Engineer: The target is a putative nickel-responsive regulator from Pseudomonadota.

Target sequence: MAGGDETEMGADDGAVPEEGAGGRRKPVSRISLSLSEDLLCELDTMVGERGFASRSQAVATILHRSLVEHRHKVGDRVMVGTITLFYDHLAPGVQQRLADLQRRYIAEVISSLHVHLMNNQTLEVVLVQGPAATLQTIADTMITERGVISGRLELAAALIPPIHPFQGEGGG

Starting binder: QRSREYLEQIEERLFRALFRLFFARAREIPEEGDPEDREEFEEYVEELVEFAKRTLEDIREFLEELEEREQ

The two are predicted to dock like this:
């Protein structure tokens, strides 16, 4: 994040980025990325339009911003999501355990739908709402249940009005 | 072919469920509010639609993979 030194004319030695170095150099790790040709073209266009010095600078800046936003949004933010589960309908107890989990998290679980598939398999989509950390916990718990073949959590970073009463804290 | 039928059922039911969630939220939003509240609502709708599309694509991929294995 450029702190606003306005003397960009002829300053090509990179000294400005080190302005934030209050002491020791930070270690830098290198990674390699494989990108589709279309995505790379879009990246190069952005580099030119926004005045980044390089692809690496652009990627690092974008990634940093996204990670900061993710940290702020994921911890406390109420989100909506789908937990998609694919499981063997005949696996002992799996249906009961998934139903029990949904009752355990009744504040977050809005509804679910079931689709009966071939070979005694079931696709279940569970609609959830709540703090992102809680939704991740619920999803991880369901996905790792015995009999669940696979599953995914999809989240939307949407602003949602609170629907839970403030218990205890509201009263204080 | 069976995958296609299941996908259509899933799409219908998923959109129906998302509409219920969306409708409940719309009912709770003030009818005439600050312009910022309206912008936030529009962003919420856009994100809900995008995540529904992502979920449906995941389901489509699962069903297509299942159908190919049964061939």
């Amino acid at each position: 994040m450029a702190g606003g030194d306005e003397t960009e004319m002829g300053a090509d030695d990179g000294a400005v980025p080190e302005e934030g170095a209050g002491g020791r150099r930070k270690p830098v790790s290198r990674i390699s990325l494989s990108l589709s040709e279309d995505l790379l073209c879009e990246l190069d266009t952005m580099v030119g339009e926004r005045g980044f010095a390089s692809r690496s600078q652009a990627v690092a800046t974008i990634l940093h911003r996204s990670l900061v936003e993710h940290r702020h949004k994921v911890g406390d933010r109420v989100m909506v999501g789908t937990i998609t589960l694919f499981y063997d309908h005949l696996a002992p107890g799996v249906q009961q355990r998934l139903a029990d989990l949904q009752r355990r998290y009744i504040a977050e679980v809005i509804s679910s739908l079931h689709v009966h598939l071939m070979n005694n398999q079931t696709l279940e989509v569970v609609l959830v709402q709540g703090p992102a950390a809680t939704l991740q916990t619920i999803a991880d718990t369901m996905i790792t249940e015995r009999g669940v073949i696979s599953g995914r959590l999809e989240l939307a970073a949407a602003l949602i009005p609170p629907i839970h009463p403030f218990q205890g804290e509201g009263g204080g | 072919q069976r995958s296609r039928e299941y996908l259509e059922q899933i799409e219908e039911r998923l959109f129906r469920a998302l509409f219920r969630l969306f409708f409940a939220r719309a009912r709770e939003i003030p009818e005439e509010g600050d312009p910022e509240d309206r912008e936030e609502f529009e962003e919420y709708v856009e994100e809900l639609v995008e995540f529904a599309k992502r979920t449906l694509e995941d389901i489509r991929e699962f069903l297509e993979e299942l159908e190919e294995r049964e061939q």

Analyst: Every structure and binding effect discussed here is computed, not measured.

Engineer: What's the binding outcome of the first trial, A17K/L21M in the binder's first helix?

Analyst: A predicted improvement, making this the current lead. The starting binder has no reliable placement on the target, whereas now M21 rests against the target's S111, S112, L113 and L127, and K17 grazes L113. Flexible, nonpolar methionine plausibly suits that strand surface, though the two replacements aren't tested separately.

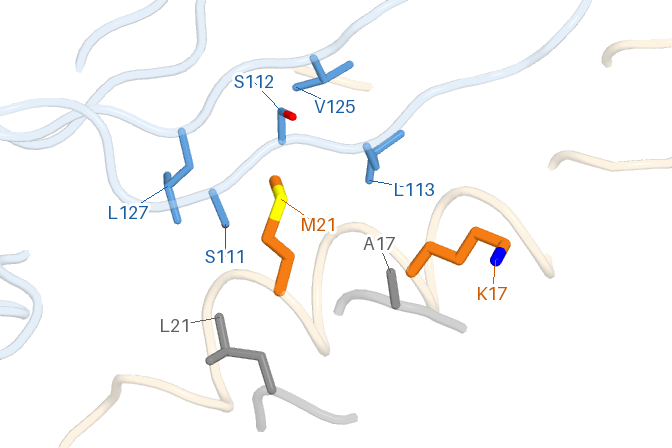
A17K/L21M near target S111, S112, L113 and L127, with old side chains gray, new ones orange and target residues blue. Dashes in these pictures mark polar contacts in a single prediction; a bond that most other predictions lack is treated as absent in the text.

Engineer: What happens to binding when the binder carries I59T, in its second helix?

Analyst: Binding is predicted to deteriorate, so I59 stays. It lies against the target's L123, and with threonine the model cannot place the binder confidently. At this stage, the interface may depend on that hydrophobic contact.

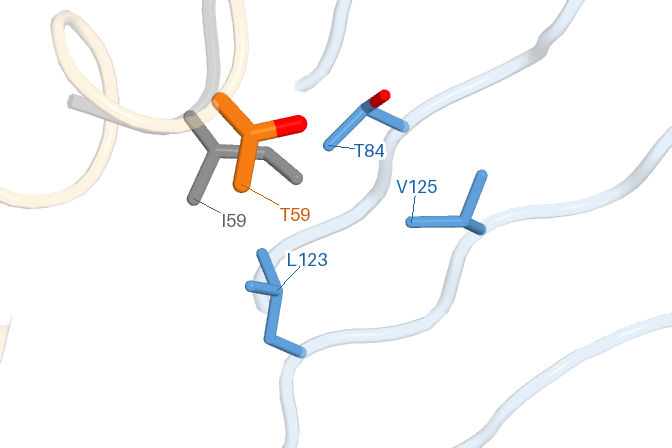
I59T with target T84, L123 and V125.

Engineer: In which direction does V45A/F62M, also in the second helix, push binding?

Analyst: Upward, by prediction, and both carry forward. Position 45 has no lasting target contact either way. F62 meets the target's F86 and S150; M62 keeps those and adds T84, G151 and R152, perhaps because a flexible chain follows the strands better than a rigid ring. Binder K17 also gains a hydrogen bond to the target's S112 backbone. The credit belongs to the pair.

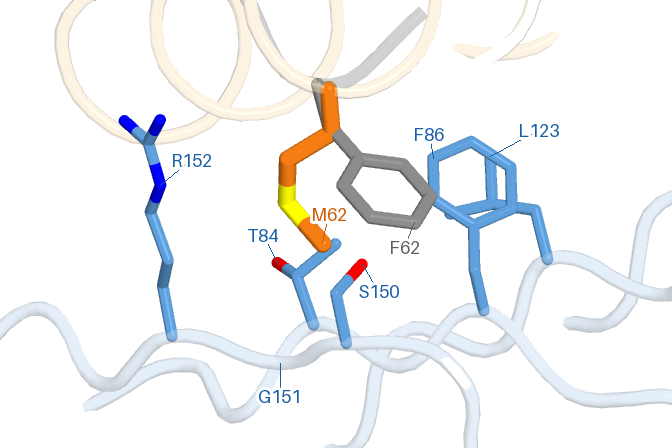
F62M with target T84, F86, S150, G151 and R152.

Engineer: I'd welcome your opinion on whether the neighboring L63F pushes affinity up or down.

Analyst: Neither direction, the predictions suggest, so L63 remains. Leucine already touches the target's F86. Phenylalanine reaches L117 too, but binder M21 loses target I160. Either hydrophobic side chain seems adequate here.

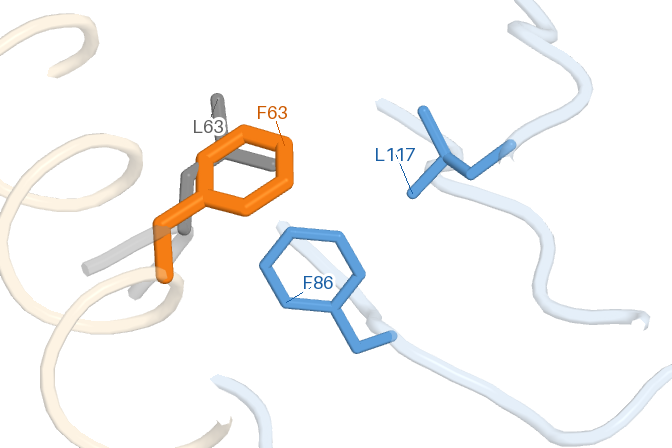
L63F with target F86 and L117.

Engineer: I'm thinking about F51Y/E61D in the second helix. Is it worth it?

Analyst: Probably not; binding is predicted to fall sharply, and the variant has no dependable pose. In the current lead, which stands, F51 covers the target's V80, G81, T82, L127 and E154 through A156, while E61 forms a salt bridge with target R152. Tyrosine may force a hydroxyl into a snug site, and the shorter aspartate may miss the arginine. Either could be responsible.

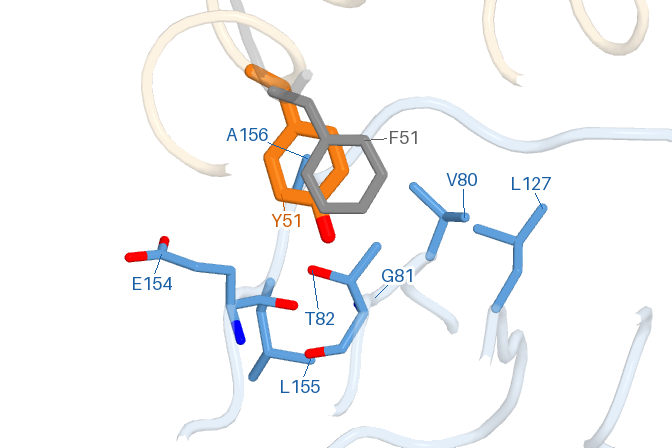
F51Y with target V80, G81, T82, L127 and E154 through A156.

Engineer: Give a verdict on E32A, in the binder's loop: tighter, looser, or the same binding?

Analyst: The same, as modelled, and it isn't adopted. Neither residue makes sustained contact with the target, so this glutamate's charge appears to matter little.

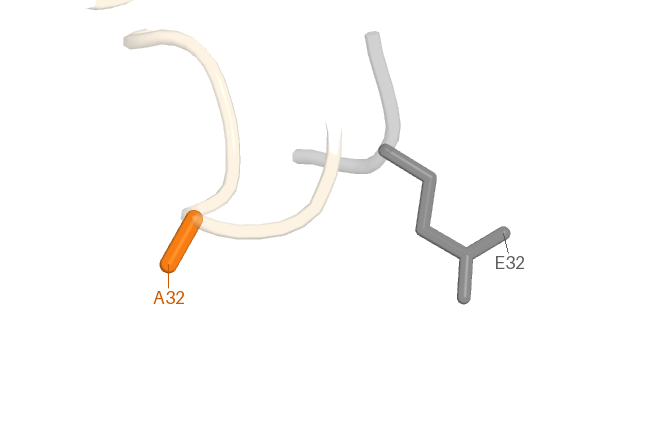
E32A, with no target residue close enough to draw.

Engineer: What's the binding outcome of R13E/E70Q, one replacement in each helix?

Analyst: No meaningful shift is predicted, so the current lead holds. R13 hydrogen-bonds to the target's H114 backbone, whereas E13 leans on L113. E70 hydrogen-bonds to target N119, whereas Q70 only skims M118, N119 and Q121. Those bonds look dispensable in this design, although opposing effects could cancel.

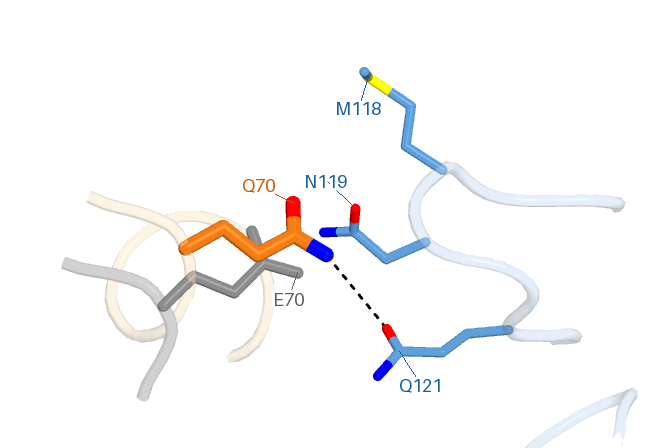
E70Q with target M118, N119 and Q121.

Engineer: What happens to binding with L14N/M21R in the first helix?

Analyst: The prediction is that it deteriorates, and both are dropped. N14 sits against the target's L113, which L14 only brushes. But M21's contacts with target L127 and I160 disappear with arginine, and the binder shifts position. A charge probably suits that hydrophobic patch poorly, though asparagine, a weak helix former, may contribute.

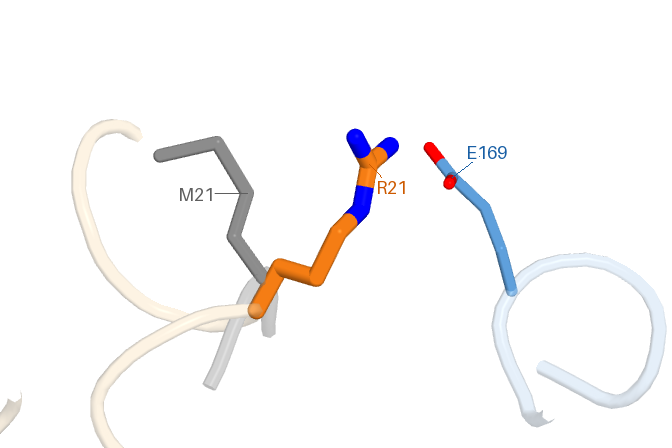
M21R with target E169.

Engineer: In which direction does E47G, in the second helix, push binding?

Analyst: Nowhere; predicted binding stays put, and E47 is retained. Glycine gives up the contact with A158 in the target's loop, while other contacts come and go. That contact seems inessential at this point.

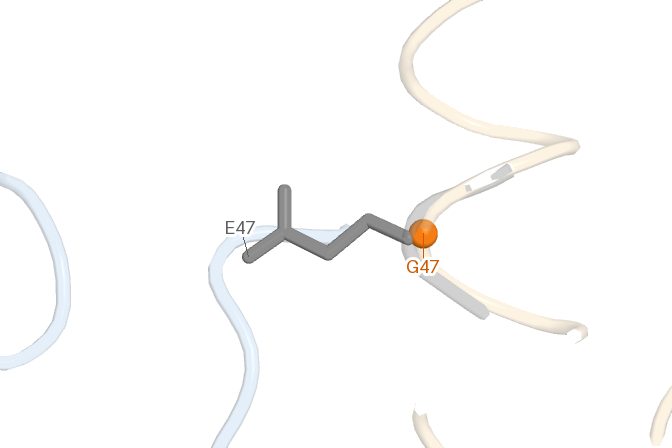
E47G, with no target residue within drawing range.

Engineer: Would you expect R2E, at the start of the first helix, to push affinity up or down?

Analyst: Neither, going by the model, so R2 stays. Both side chains merely graze the target's M118, which may explain why reversing the charge does so little.

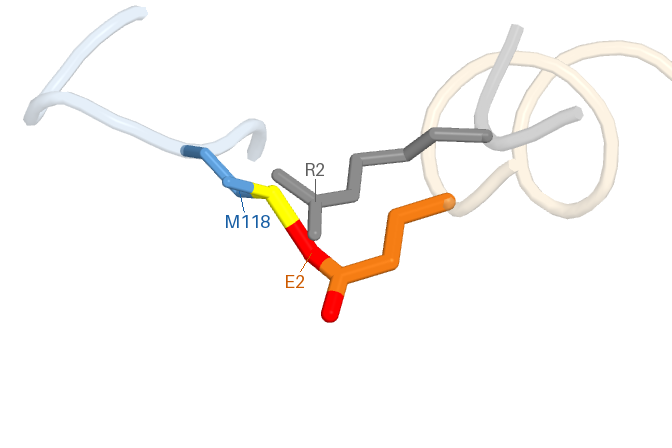
R2E with target M118.

Engineer: Is R25F/E70Q worth it, changing the first helix and the end of the second?

Analyst: Probably, yes. A gain in binding is predicted, and this becomes the current lead. R25 hardly reaches the target's L159, but F25 settles against I110, S111, L127 and I163, a largely nonpolar patch suited to an aromatic ring. Q70 exchanges the hydrogen bond to target N119 for a faint contact with Q121. Since E70Q brings no gain alongside R13E, F25 is the likelier cause, though it is never tried alone.

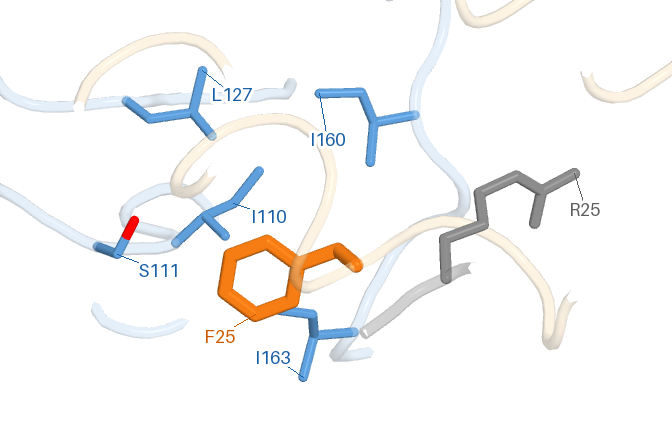
R25F with target I110, S111, L127, I160 and I163.

Engineer: Your verdict on I59M/L63D in the second helix: tighter, looser, or the same?

Analyst: Much looser, by prediction, with no trustworthy pose, so neither is kept. I59 and L63 rest on the target's L123 and F86, respectively. Position 63 tolerates phenylalanine, so I suspect the cost of burying aspartate's charge against F86, but M59 can't be cleared.

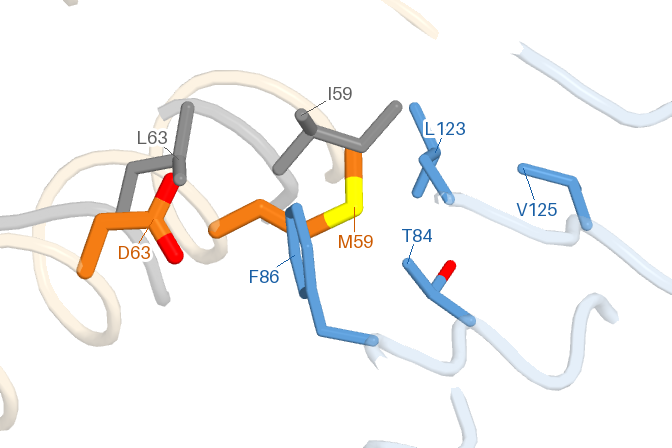
I59M/L63D with target T84, F86, L123 and V125.

Engineer: What's the outcome of Y6V/F51E, one in each helix?

Analyst: A large predicted reduction, leaving the current lead in place. V6 touches the target's L117, as Y6 does. E51 keeps target G81 and A156 and hydrogen-bonds to the T82 backbone, but loses V80 and E154, and the binder moves. Both variants with a more polar residue at 51 fare badly, suggesting a preference for a nonpolar ring, although each carries another replacement.

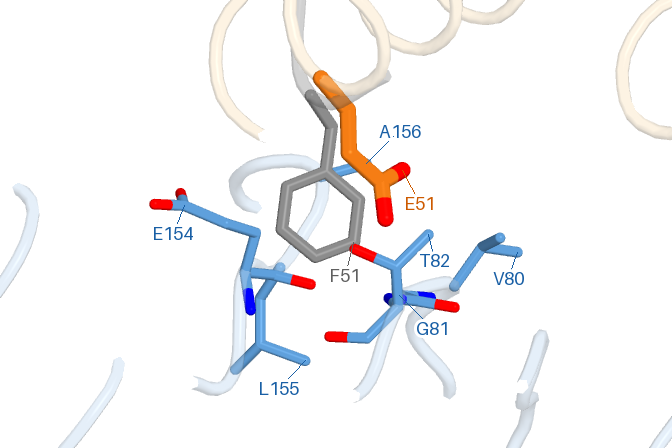
F51E with target V80, G81, T82, E154 and A156.

Engineer: What happens when the binder carries E12A in the first helix and Y44W in the second?

Analyst: Binding is expected to improve, and both join the current lead. Position 12 stays off the interface. Y44 is only just in contact with the target's L159, while W44 hydrogen-bonds to its backbone, as an indole NH can. Binder L48 also gains target A158, and F51 and R54 engage L155. Tryptophan may seat this helix better, but alanine's helix preference could help too.

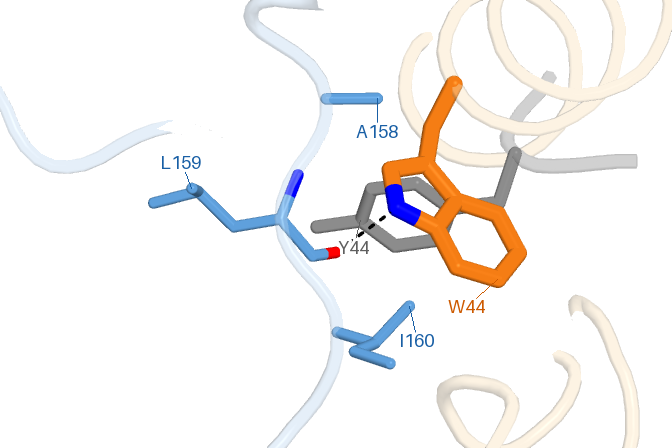
Y44W with target A158, L159 and I160.

Engineer: Which way does R13E/E28A, in the first helix, push binding?

Analyst: Steeply downward in the prediction, so both are discarded. Position 13 has no persistent target contact with either residue, and A28 gains one with target I163 that E28 lacks. The contacts don't explain the drop.

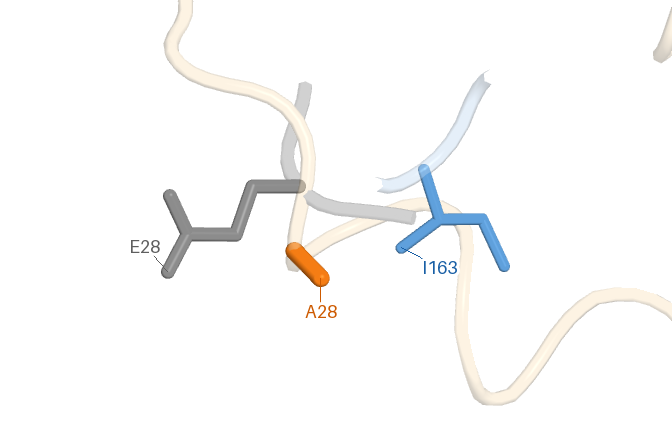
E28A with target I163.

Engineer: What's your opinion of F15R, in the same helix: affinity up or down?

Analyst: Up, as computed, and it carries forward. Neither residue holds a target contact, so the effect is presumably indirect. The pose shifts: binder Y6 leaves target L117 for M118, hydrogen-bonding to its backbone, and I10 gains V115, while W44 loses its bond to L159. Arginine may suit a position outside the interface better than a hydrophobic ring does.

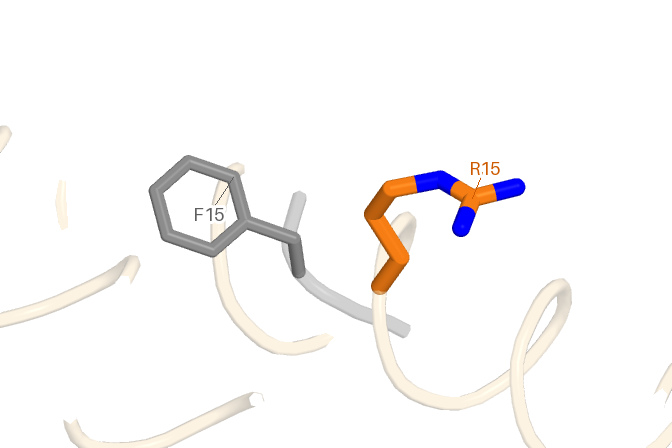
F15R, with no target residue near enough to show.

Engineer: I'm considering D58G, midway along the second helix. Worth it?

Analyst: Probably not; a large fall in binding is predicted, so D58 stays. Despite sitting near the target's like-charged E154, it makes a salt bridge with target R65. Glycine loses that bridge and scarcely reaches R152 and E154. The missing charge pair and glycine's tendency to loosen helices could both matter.

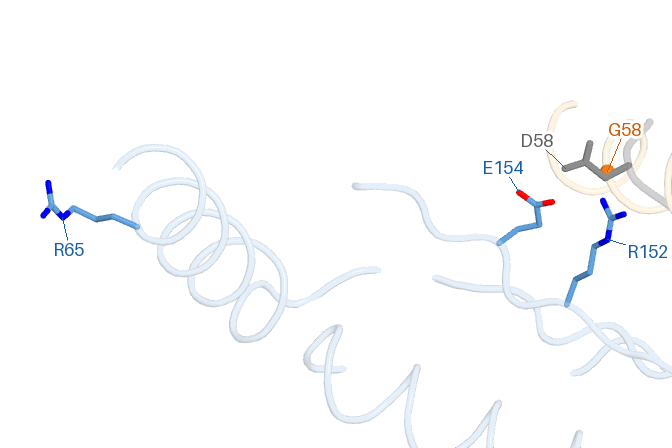
D58G with target R65, R152 and E154.

Engineer: And your verdict on I59T in the current lead: tighter, looser, or the same?

Analyst: Tighter, the model predicts, so it is kept. I59 rests on the target's T84 and L123; T59 preserves both contacts and adds a hydrogen bond to T84. The same replacement loses ground in the second trial, so I infer that threonine helps only once the surrounding interface holds its hydroxyl beside a partner.

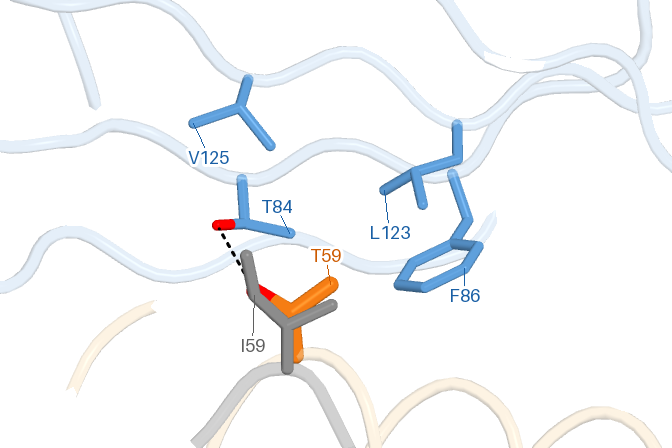
I59T with target T84, F86, L123 and V125.

Engineer: Which design comes out best overall?

Analyst: That one, with a confidently modelled interface and far better predicted binding than the start. It carries E12A/F15R/A17K/L21M/R25F/Y44W/V45A/I59T/F62M/E70Q.

Final binder: QRSREYLEQIEARLRRKLFRMFFAFAREIPEEGDPEDREEFEEWAEELVEFAKRTLEDTREMLEELEERQQ

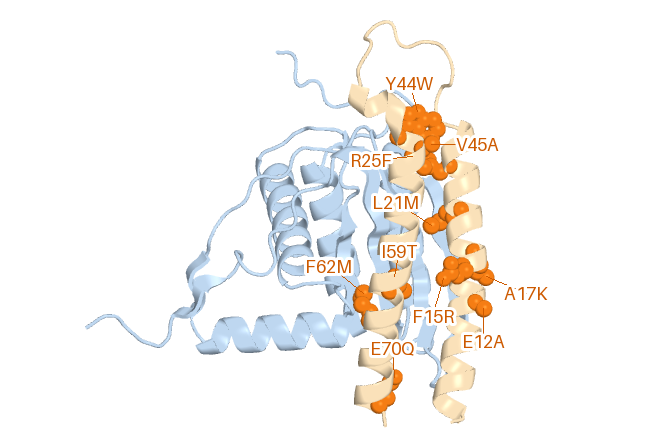
The whole final complex, with the target pale blue, the binder pale orange and side chains that differ from the start as orange spheres.

Engineer: So what does this target want from a binder?

Analyst: The predictions favor two helices laying mostly hydrophobic side chains across its strands and adjoining loop. In the first helix, that means methionine at 21 against target S111 through L113 and L127, and phenylalanine at 25 against I110, L127 and I163. In the second, it means tryptophan at 44 by target I160 and P161, phenylalanine at 51 over V80 through T82, and methionine at 62 with leucine or phenylalanine at 63 around F86. Much of this rests on paired replacements.

Polar residues are favored in particular places: aspartate at 58 near the target's R65, although that salt bridge is absent from the final model, and threonine at 59 beside target T84 once the interface is established. Outside the interface, arginine is preferred to phenylalanine at 15.

The predictions argue against glycine at 58 and the R13E/E28A combination and, less directly, against charges at 21, 51 or 63 and tyrosine at 51.